Substitutions in a minibinder for a CoA-binding protein

The target is a CoA-binding domain-containing protein from Bacillota: MKSKKMLDLQKWAVVGATQKKDKFGYKMFKSLLDNGNIVYPVTPKYDEIDGIKAYKSIKDIPDRIDVVGFIVNPEAGLKLIQDVIDLGIQNIWMQPGTRDPRIIDIAMDNDINIVFSCVMVELDNMDKGFL

The starting design is an 86-residue minibinder: NSKYDYDTDLVRRIRRLLDDSRDEVRRRGPKRIIEQGDELFDYILELLSEVKSQEDVNTVLKQAEFATDWAKEVLDGDFGEDYDEN

Co-folded model of the target and the binder:
């Protein structure tokens, strides 16, 4: 699946979202919100981010999720990919720094669509017509 | 011809920022991070080589600042810090 097509999917869980505005977890969350996506932030540390309810796990989200965004270290990502499979979620987006062959192999074995890219770069390019 | 008038000094500074950050990741980062950083920086450097207007330059500047911040976060060991409970 191409990155542009995945970004058109409405409902995202951003796993690794944070209130700290200088961190990638916030920047990814904010970029998707500004693009018009519905975003469920997932973090063990906060009850909300910018007034949006945060969840401790993707399993706690009371909605269908189209894409799980990975902005966590690979060991956390290994636990996360199992939850993705268990919930029947078909799409994952892996930000720079999150990629690991073990996660990729599990996702491919379960026919999960993967994009390796940066949301912030992709959305800026789409808005400015570089592509 | 205003569409070809843009700040070429800024372009040179953006390139230096990207090159310096990429080199720092290559020098200090683990192999996994170097590979992913190379992909990010090389993509943005390609975009920089294709700028045609000041608007393009300003867009690539924003992307370069993001990539530089990414490099700092991964090299300082802070990447994914707020999610790590264990």
């Amino acid at each position: 699946m191409k990155s542009k097509k995945m970004l058109d999917l409405q409902k995202w869980a951003v796993v690794g979202a944070t209130q700290k505005k200088d961190k990638f977890g916030y920047k990814m969350f904010k970029s998707l919100l500004d693009n018009g996506n519905i975003v469920y932030p997932v973090t063990p540390k906060y009850d909300e981010i910018d007034g949006i309810k945060a969840y401790k796990s993707i399993k706690d989200i009371p909605d269908r999720i189209d894409v799980v965004g990975f902005i966590v270290n690979p060991e956390a990502g290994l636990k996360l990919i199992q939850d993705v499979i268990d919930l029947g979620i078909q799409n994952i987006w892996m930000q720079p720094g999150t990629r690991d062959p073990r996660i990729i192999d599990i996702a491919m074995d379960n026919d999960i669509n993967i994009v390796f890219s940066c949301v912030m770069v992709e959305l800026d390019n789409m808005d400015k017509g570089f592509l | 011809n205003s569409k070809y008038d843009y700040d070429t000094d800024l372009v040179r500074r953006i390139r230096r920022l990207l090159d310096d950050s990429r080199d720092e990741v290559r020098r200090r980062g683990p192999k996994r991070i170097i590979e992913q950083g190379d992909e990010l920086f090389d993509y943005i450097l390609e975009l920089l080589s294709e700028v045609k207007s000041q608007e393009d330059v300003n867009t690539v500047l924003k992307q370069a600042e993001f990539a530089t911040d990414w490099a700092k976060e991964v090299l300082d060991g802070d990447f994914g810090e707020d999610y790590d409970e264990n």

The site spans the target's P96 to R99 loop, a helical stretch from M120 to K128 followed by F130 and L131, a lysine-rich patch around F24, and a largely nonpolar surface around P44 and V72. The binder meets it with its second and third helices and its C-terminal loop. Every structure and binding effect described here is computed, not measured.

Each variant is made from the working design, the best one so far, and compared with it. Substitutions are always in the binder.

Problem: What does F79W do in the binder's terminal loop?

Solution: F79W lowers predicted affinity and is dropped. The phenylalanine rests against target I71, G97 and T98, whereas the tryptophan variant cannot be placed reliably. The larger ring may not fit there.

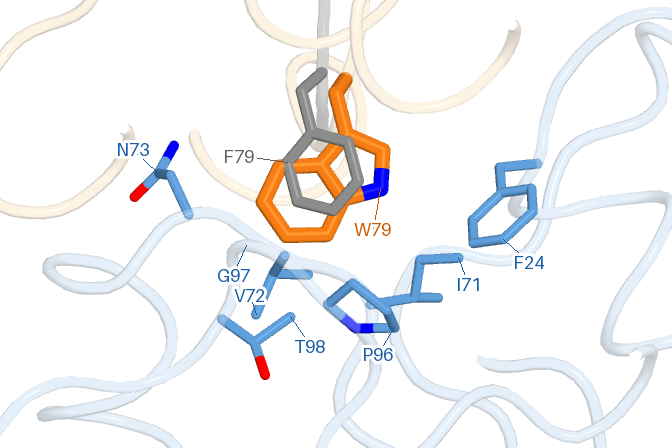
F79W near target I71, G97 and T98, with the old side chain gray, the new one orange and target residues blue. In every panel, a dashed line is a polar contact in that particular model; the text follows the consensus of the predictions, so the two can differ.

Problem: How does E50Q fare in the second helix?

Solution: E50Q leaves predicted affinity about the same and is not kept. The glutamate has no lasting contact, and its neutral counterpart only grazes target F130 and L131. Contacts gained elsewhere, including binder V51 against target F130, bring no clear benefit.

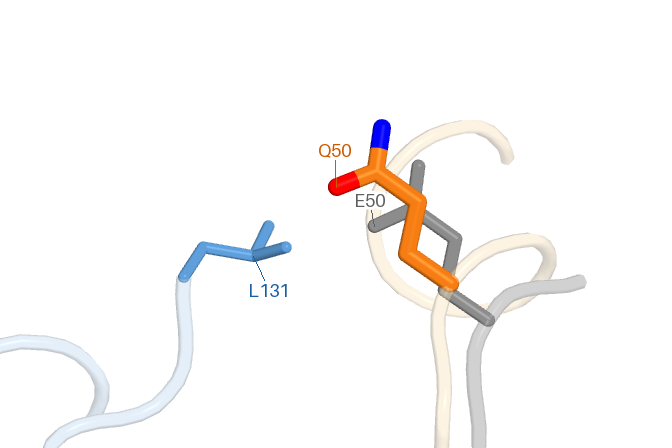
E50Q beside target L131.

Problem: What follows from reversing a charge in the third helix with E73R?

Solution: E73R is predicted to bind worse, so the glutamate stays. It lies against target K23 and hydrogen-bonds to the backbone of target F24. The arginine variant has no dependable placement, perhaps because the nearby lysines repel it.

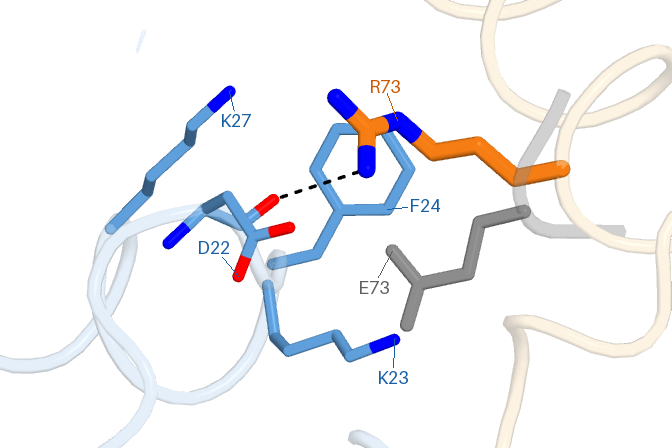
E73R with target D22, K23, F24 and K27.

Problem: Does adding a charge to the second helix with Q36E matter?

Solution: Predicted affinity hardly moves with Q36E, and the glutamine remains. Both side chains hydrogen-bond to the backbone of target G97, T98 and R99, and glutamate also touches target P96. The shared bonds seem to matter more than the charge.

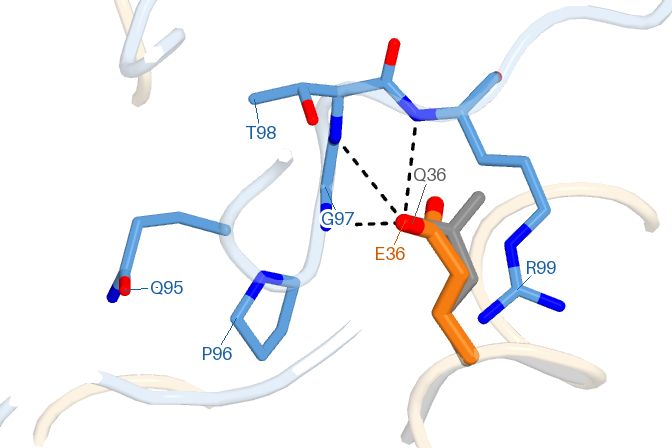
Q36E against the target loop from Q95 to R99.

Problem: What does E55D+F66Y do in the third helix?

Solution: E55D+F66Y is predicted to bind better and becomes the working design. The shorter aspartate gives up a salt bridge to target K128, while the tyrosine keeps the old ring's contact with target M120 but not with K27. Elsewhere, binder Y43 gains a hydrogen bond to target E122, and binder L47 meets target N125. The helices may settle more favorably, but neither substitution can be credited alone.

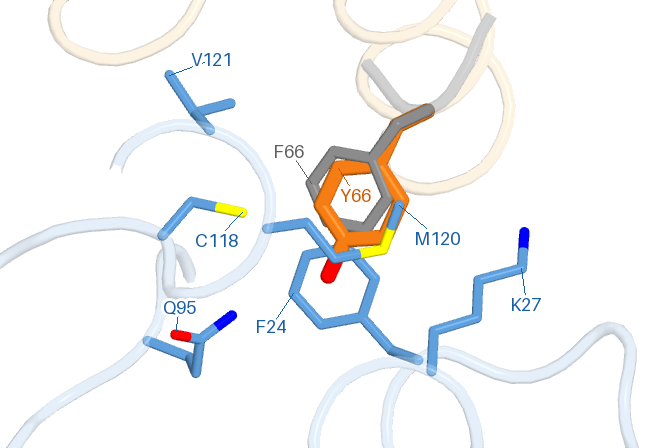
F66Y near target K27, M120 and V121.

Problem: How does E85K+N86W at the binder's tip compare?

Solution: Predicted affinity is far lower with E85K+N86W, and the pair is discarded. Neither original residue holds a steady contact in the working design, and the variant has no reliable binding arrangement. The contacts do not explain the loss.

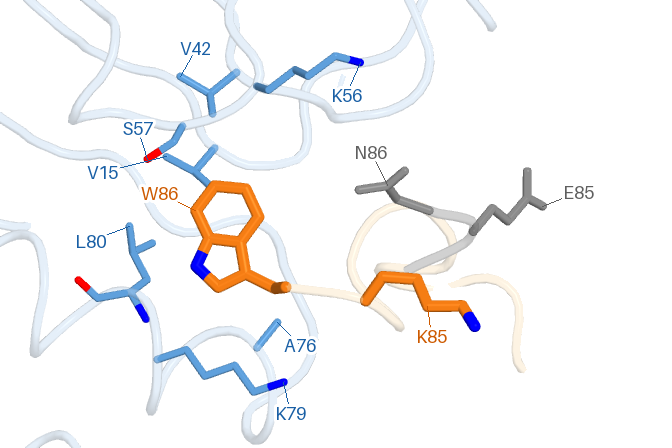
E85K+N86W laid onto the working design's pose, near target V42, K56, K79 and L80.

Problem: What about a nonpolar side chain in the second helix, with E50M?

Solution: E50M is predicted to bind about equally well and is set aside. Glutamate brushes target L131, and methionine only brushes target F130 and L131, probably burying too little surface to matter.

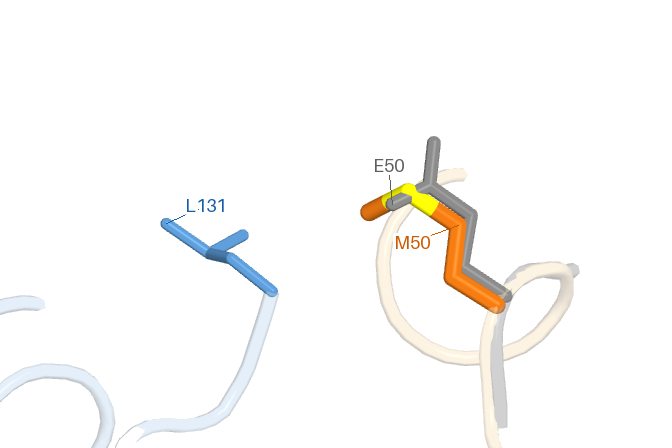
E50M beside target L131.

Problem: What happens when R32V+D84N alters both the second helix and the terminal loop?

Solution: R32V+D84N is a poorer predicted binder and is not carried forward. The arginine lies against target P74 and hydrogen-bonds to the backbone of target G97, and the short valine does neither. Binder Y43 and L47 also lose their recently gained contacts. Position 84 stays unengaged, which makes R32V the likelier cause, though this pair cannot prove it.

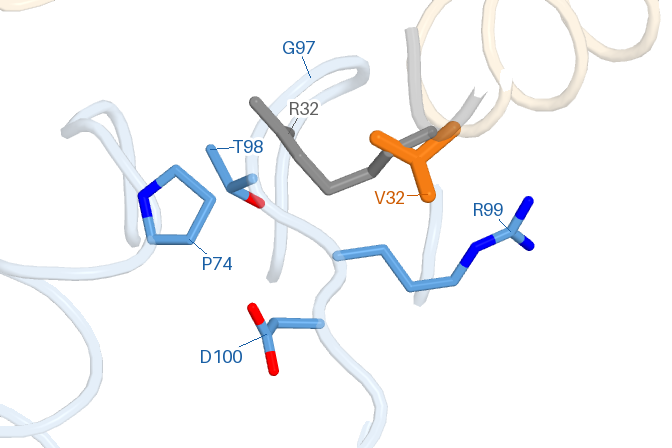
R32V near target P74, G97 and R99.

Problem: How does E50Q behave with E55D+F66Y in place?

Solution: This time E50Q gives higher predicted affinity and joins the working design. The glutamine settles against target L131, which glutamate only skims, and binder T59 gains contact with target D124. Since the same substitution was neutral earlier, its value seems to depend on the surrounding design.

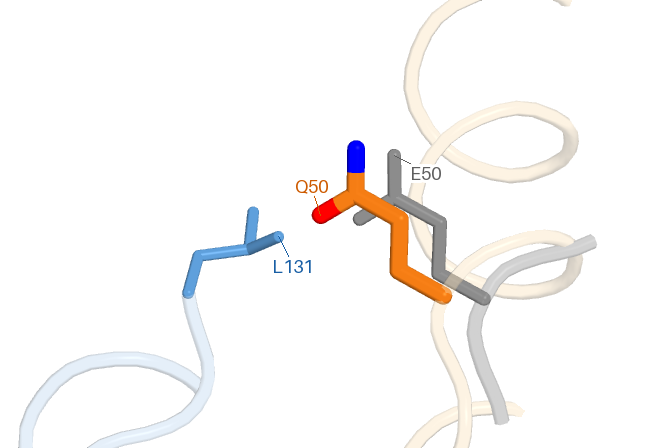
E50Q with target L131.

Problem: What does trading a ring for a branched chain with Y83I do in the terminal loop?

Solution: Y83I makes little difference to predicted affinity, so the tyrosine stays. Tyrosine contacts target V15 and A76, while isoleucine contacts target P44, V72 and A76. This surface appears to accept either hydrophobic shape.

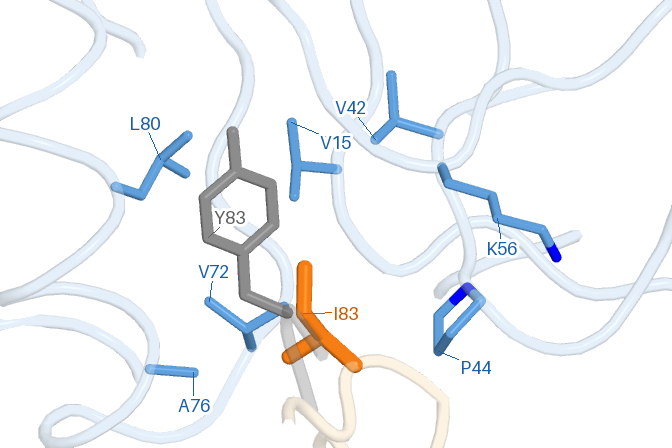
Y83I among target V15, P44, V72 and A76.

Problem: What is the effect of removing a charge with E73M?

Solution: E73M is predicted to bind far worse and is rejected. Methionine still touches target F24 but loses the backbone hydrogen bond and the contact with target K23. Binder T59 and Q63 lose contacts too. Together with E73R, this suggests the position needs a hydrogen-bond acceptor, probably a negatively charged one.

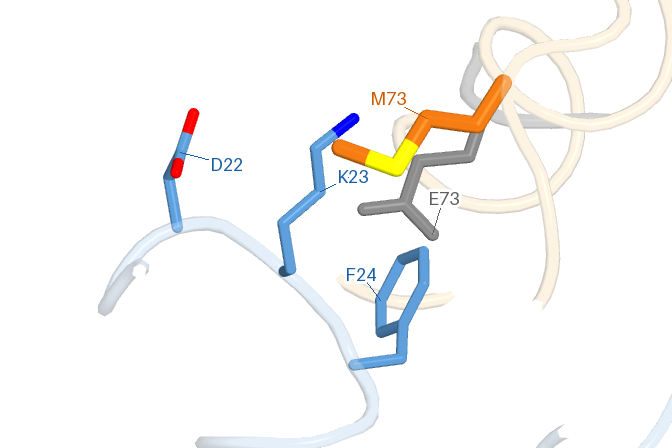
E73M with target D22, K23 and F24.

Problem: How does K62R+D78T, in the third helix and terminal loop, turn out?

Solution: K62R+D78T is a better predicted binder and becomes the working design. Arginine preserves the lysine's salt bridge to target D124, and threonine replaces a salt bridge to target K23 with a hydrogen bond. Binder F79 gains contact with target F24, while binder V51 leaves target F130. The loop may sit better, but the contributions of the two substitutions cannot be separated.

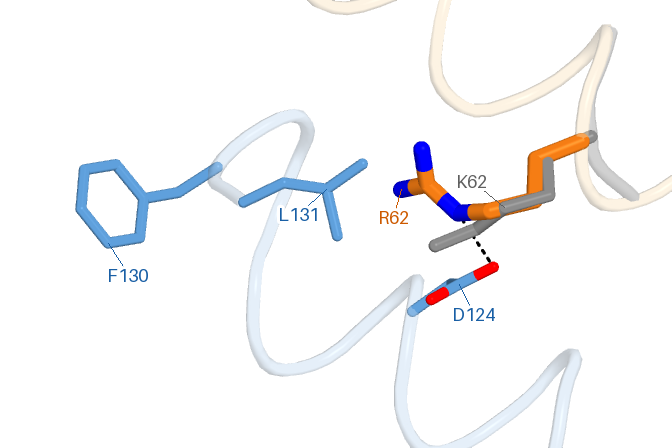
K62R near target D124, F130 and L131.

Problem: Does trimming the last residue with N86A change anything?

Solution: With N86A, predicted affinity is essentially unchanged, and the asparagine stays. Neither side chain steadily engages the target, and a new salt bridge between binder D82 and target K45 has no evident effect.

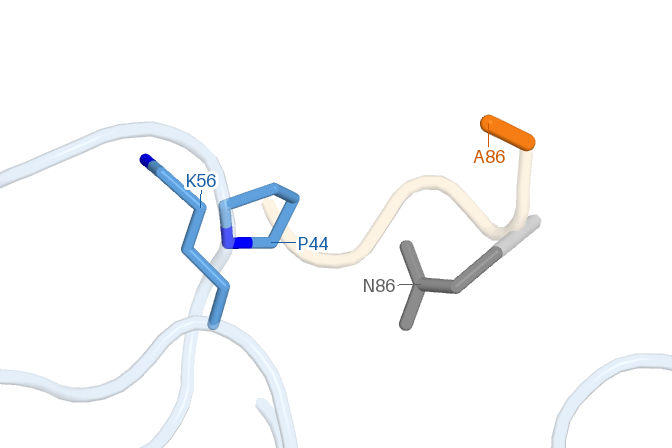
N86A near target P44 and K56.

Problem: What does D84N do on its own?

Solution: D84N raises predicted affinity and is kept. Aspartate only grazes target K45, whereas asparagine lies against target V72 and N73 and hydrogen-bonds to the latter's backbone. An amide can donate a hydrogen bond as well as accept one, which may help here. This points further toward R32V as the cause of the earlier loss, although the asparagine made no such contacts in that variant.

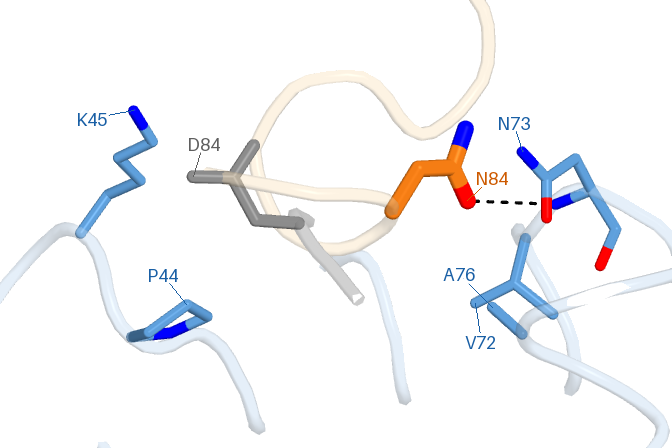
D84N among target K45, V72 and N73.

Problem: What comes of placing an aromatic ring in the second helix with L40F?

Solution: L40F is predicted to bind better and enters the working design. Leucine reaches only target P96, while phenylalanine spans target F24, P96, C118 and V121. Binder I44 also comes against target V121. The ring probably fills nonpolar space that leucine leaves open.

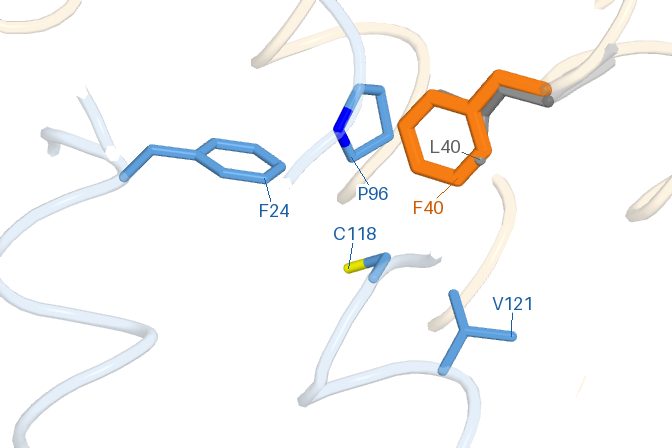
L40F among target F24, P96, C118 and V121.

Problem: How does E85M fare near the end of the chain?

Solution: E85M is a comparable predicted binder and is not adopted. Neither glutamate nor methionine holds on to the target, and a new contact between binder N86 and target P44 makes no clear difference.

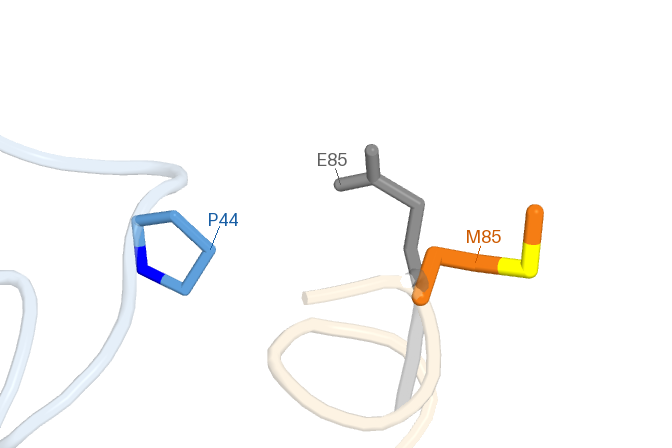
E85M near target P44.

The best design overall carries L40F+E50Q+E55D+K62R+F66Y+D78T+D84N. It is predicted to bind far better than the start, and its interface is modelled with confidence.

Its sequence is: NSKYDYDTDLVRRIRRLLDDSRDEVRRRGPKRIIEQGDEFFDYILELLSQVKSQDDVNTVLRQAEYATDWAKEVLDGTFGEDYNEN

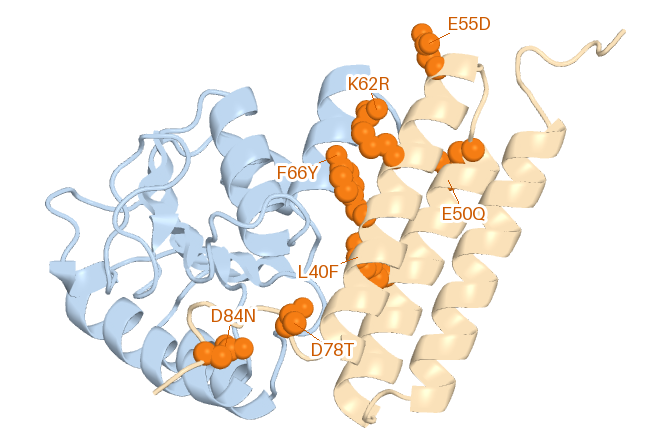
The final complex, with the target pale blue, the binder pale orange and side chains that differ from the start as orange spheres.

The predictions favor a binder with an aromatic center. Binder F40 and W70 both cover target F24 and P96, and binder F79 lies against target F24, I71 and T98. Further out, binder Y43, L47, V60 and Y66 cover the target's M120 to L131 stretch, and position 83 takes either tyrosine or isoleucine. Glutamine at binder position 50 helps in only one of two settings and has no steady contact in the final complex.

Around this center, the predictions favor polar side chains that reach the target's backbone: binder R32 and Q36 at the target's G97 loop, binder E73 at target F24, and binder N84 at target N73. Complementary charges complete the interface, with binder E39, D69 and D82 facing target R99, K27 and K20, and binder R62 facing target D124. The changes they argue against are tryptophan at position 79, arginine or methionine at 73, the pair E85K+N86W and, probably, shortening the arginine at 32.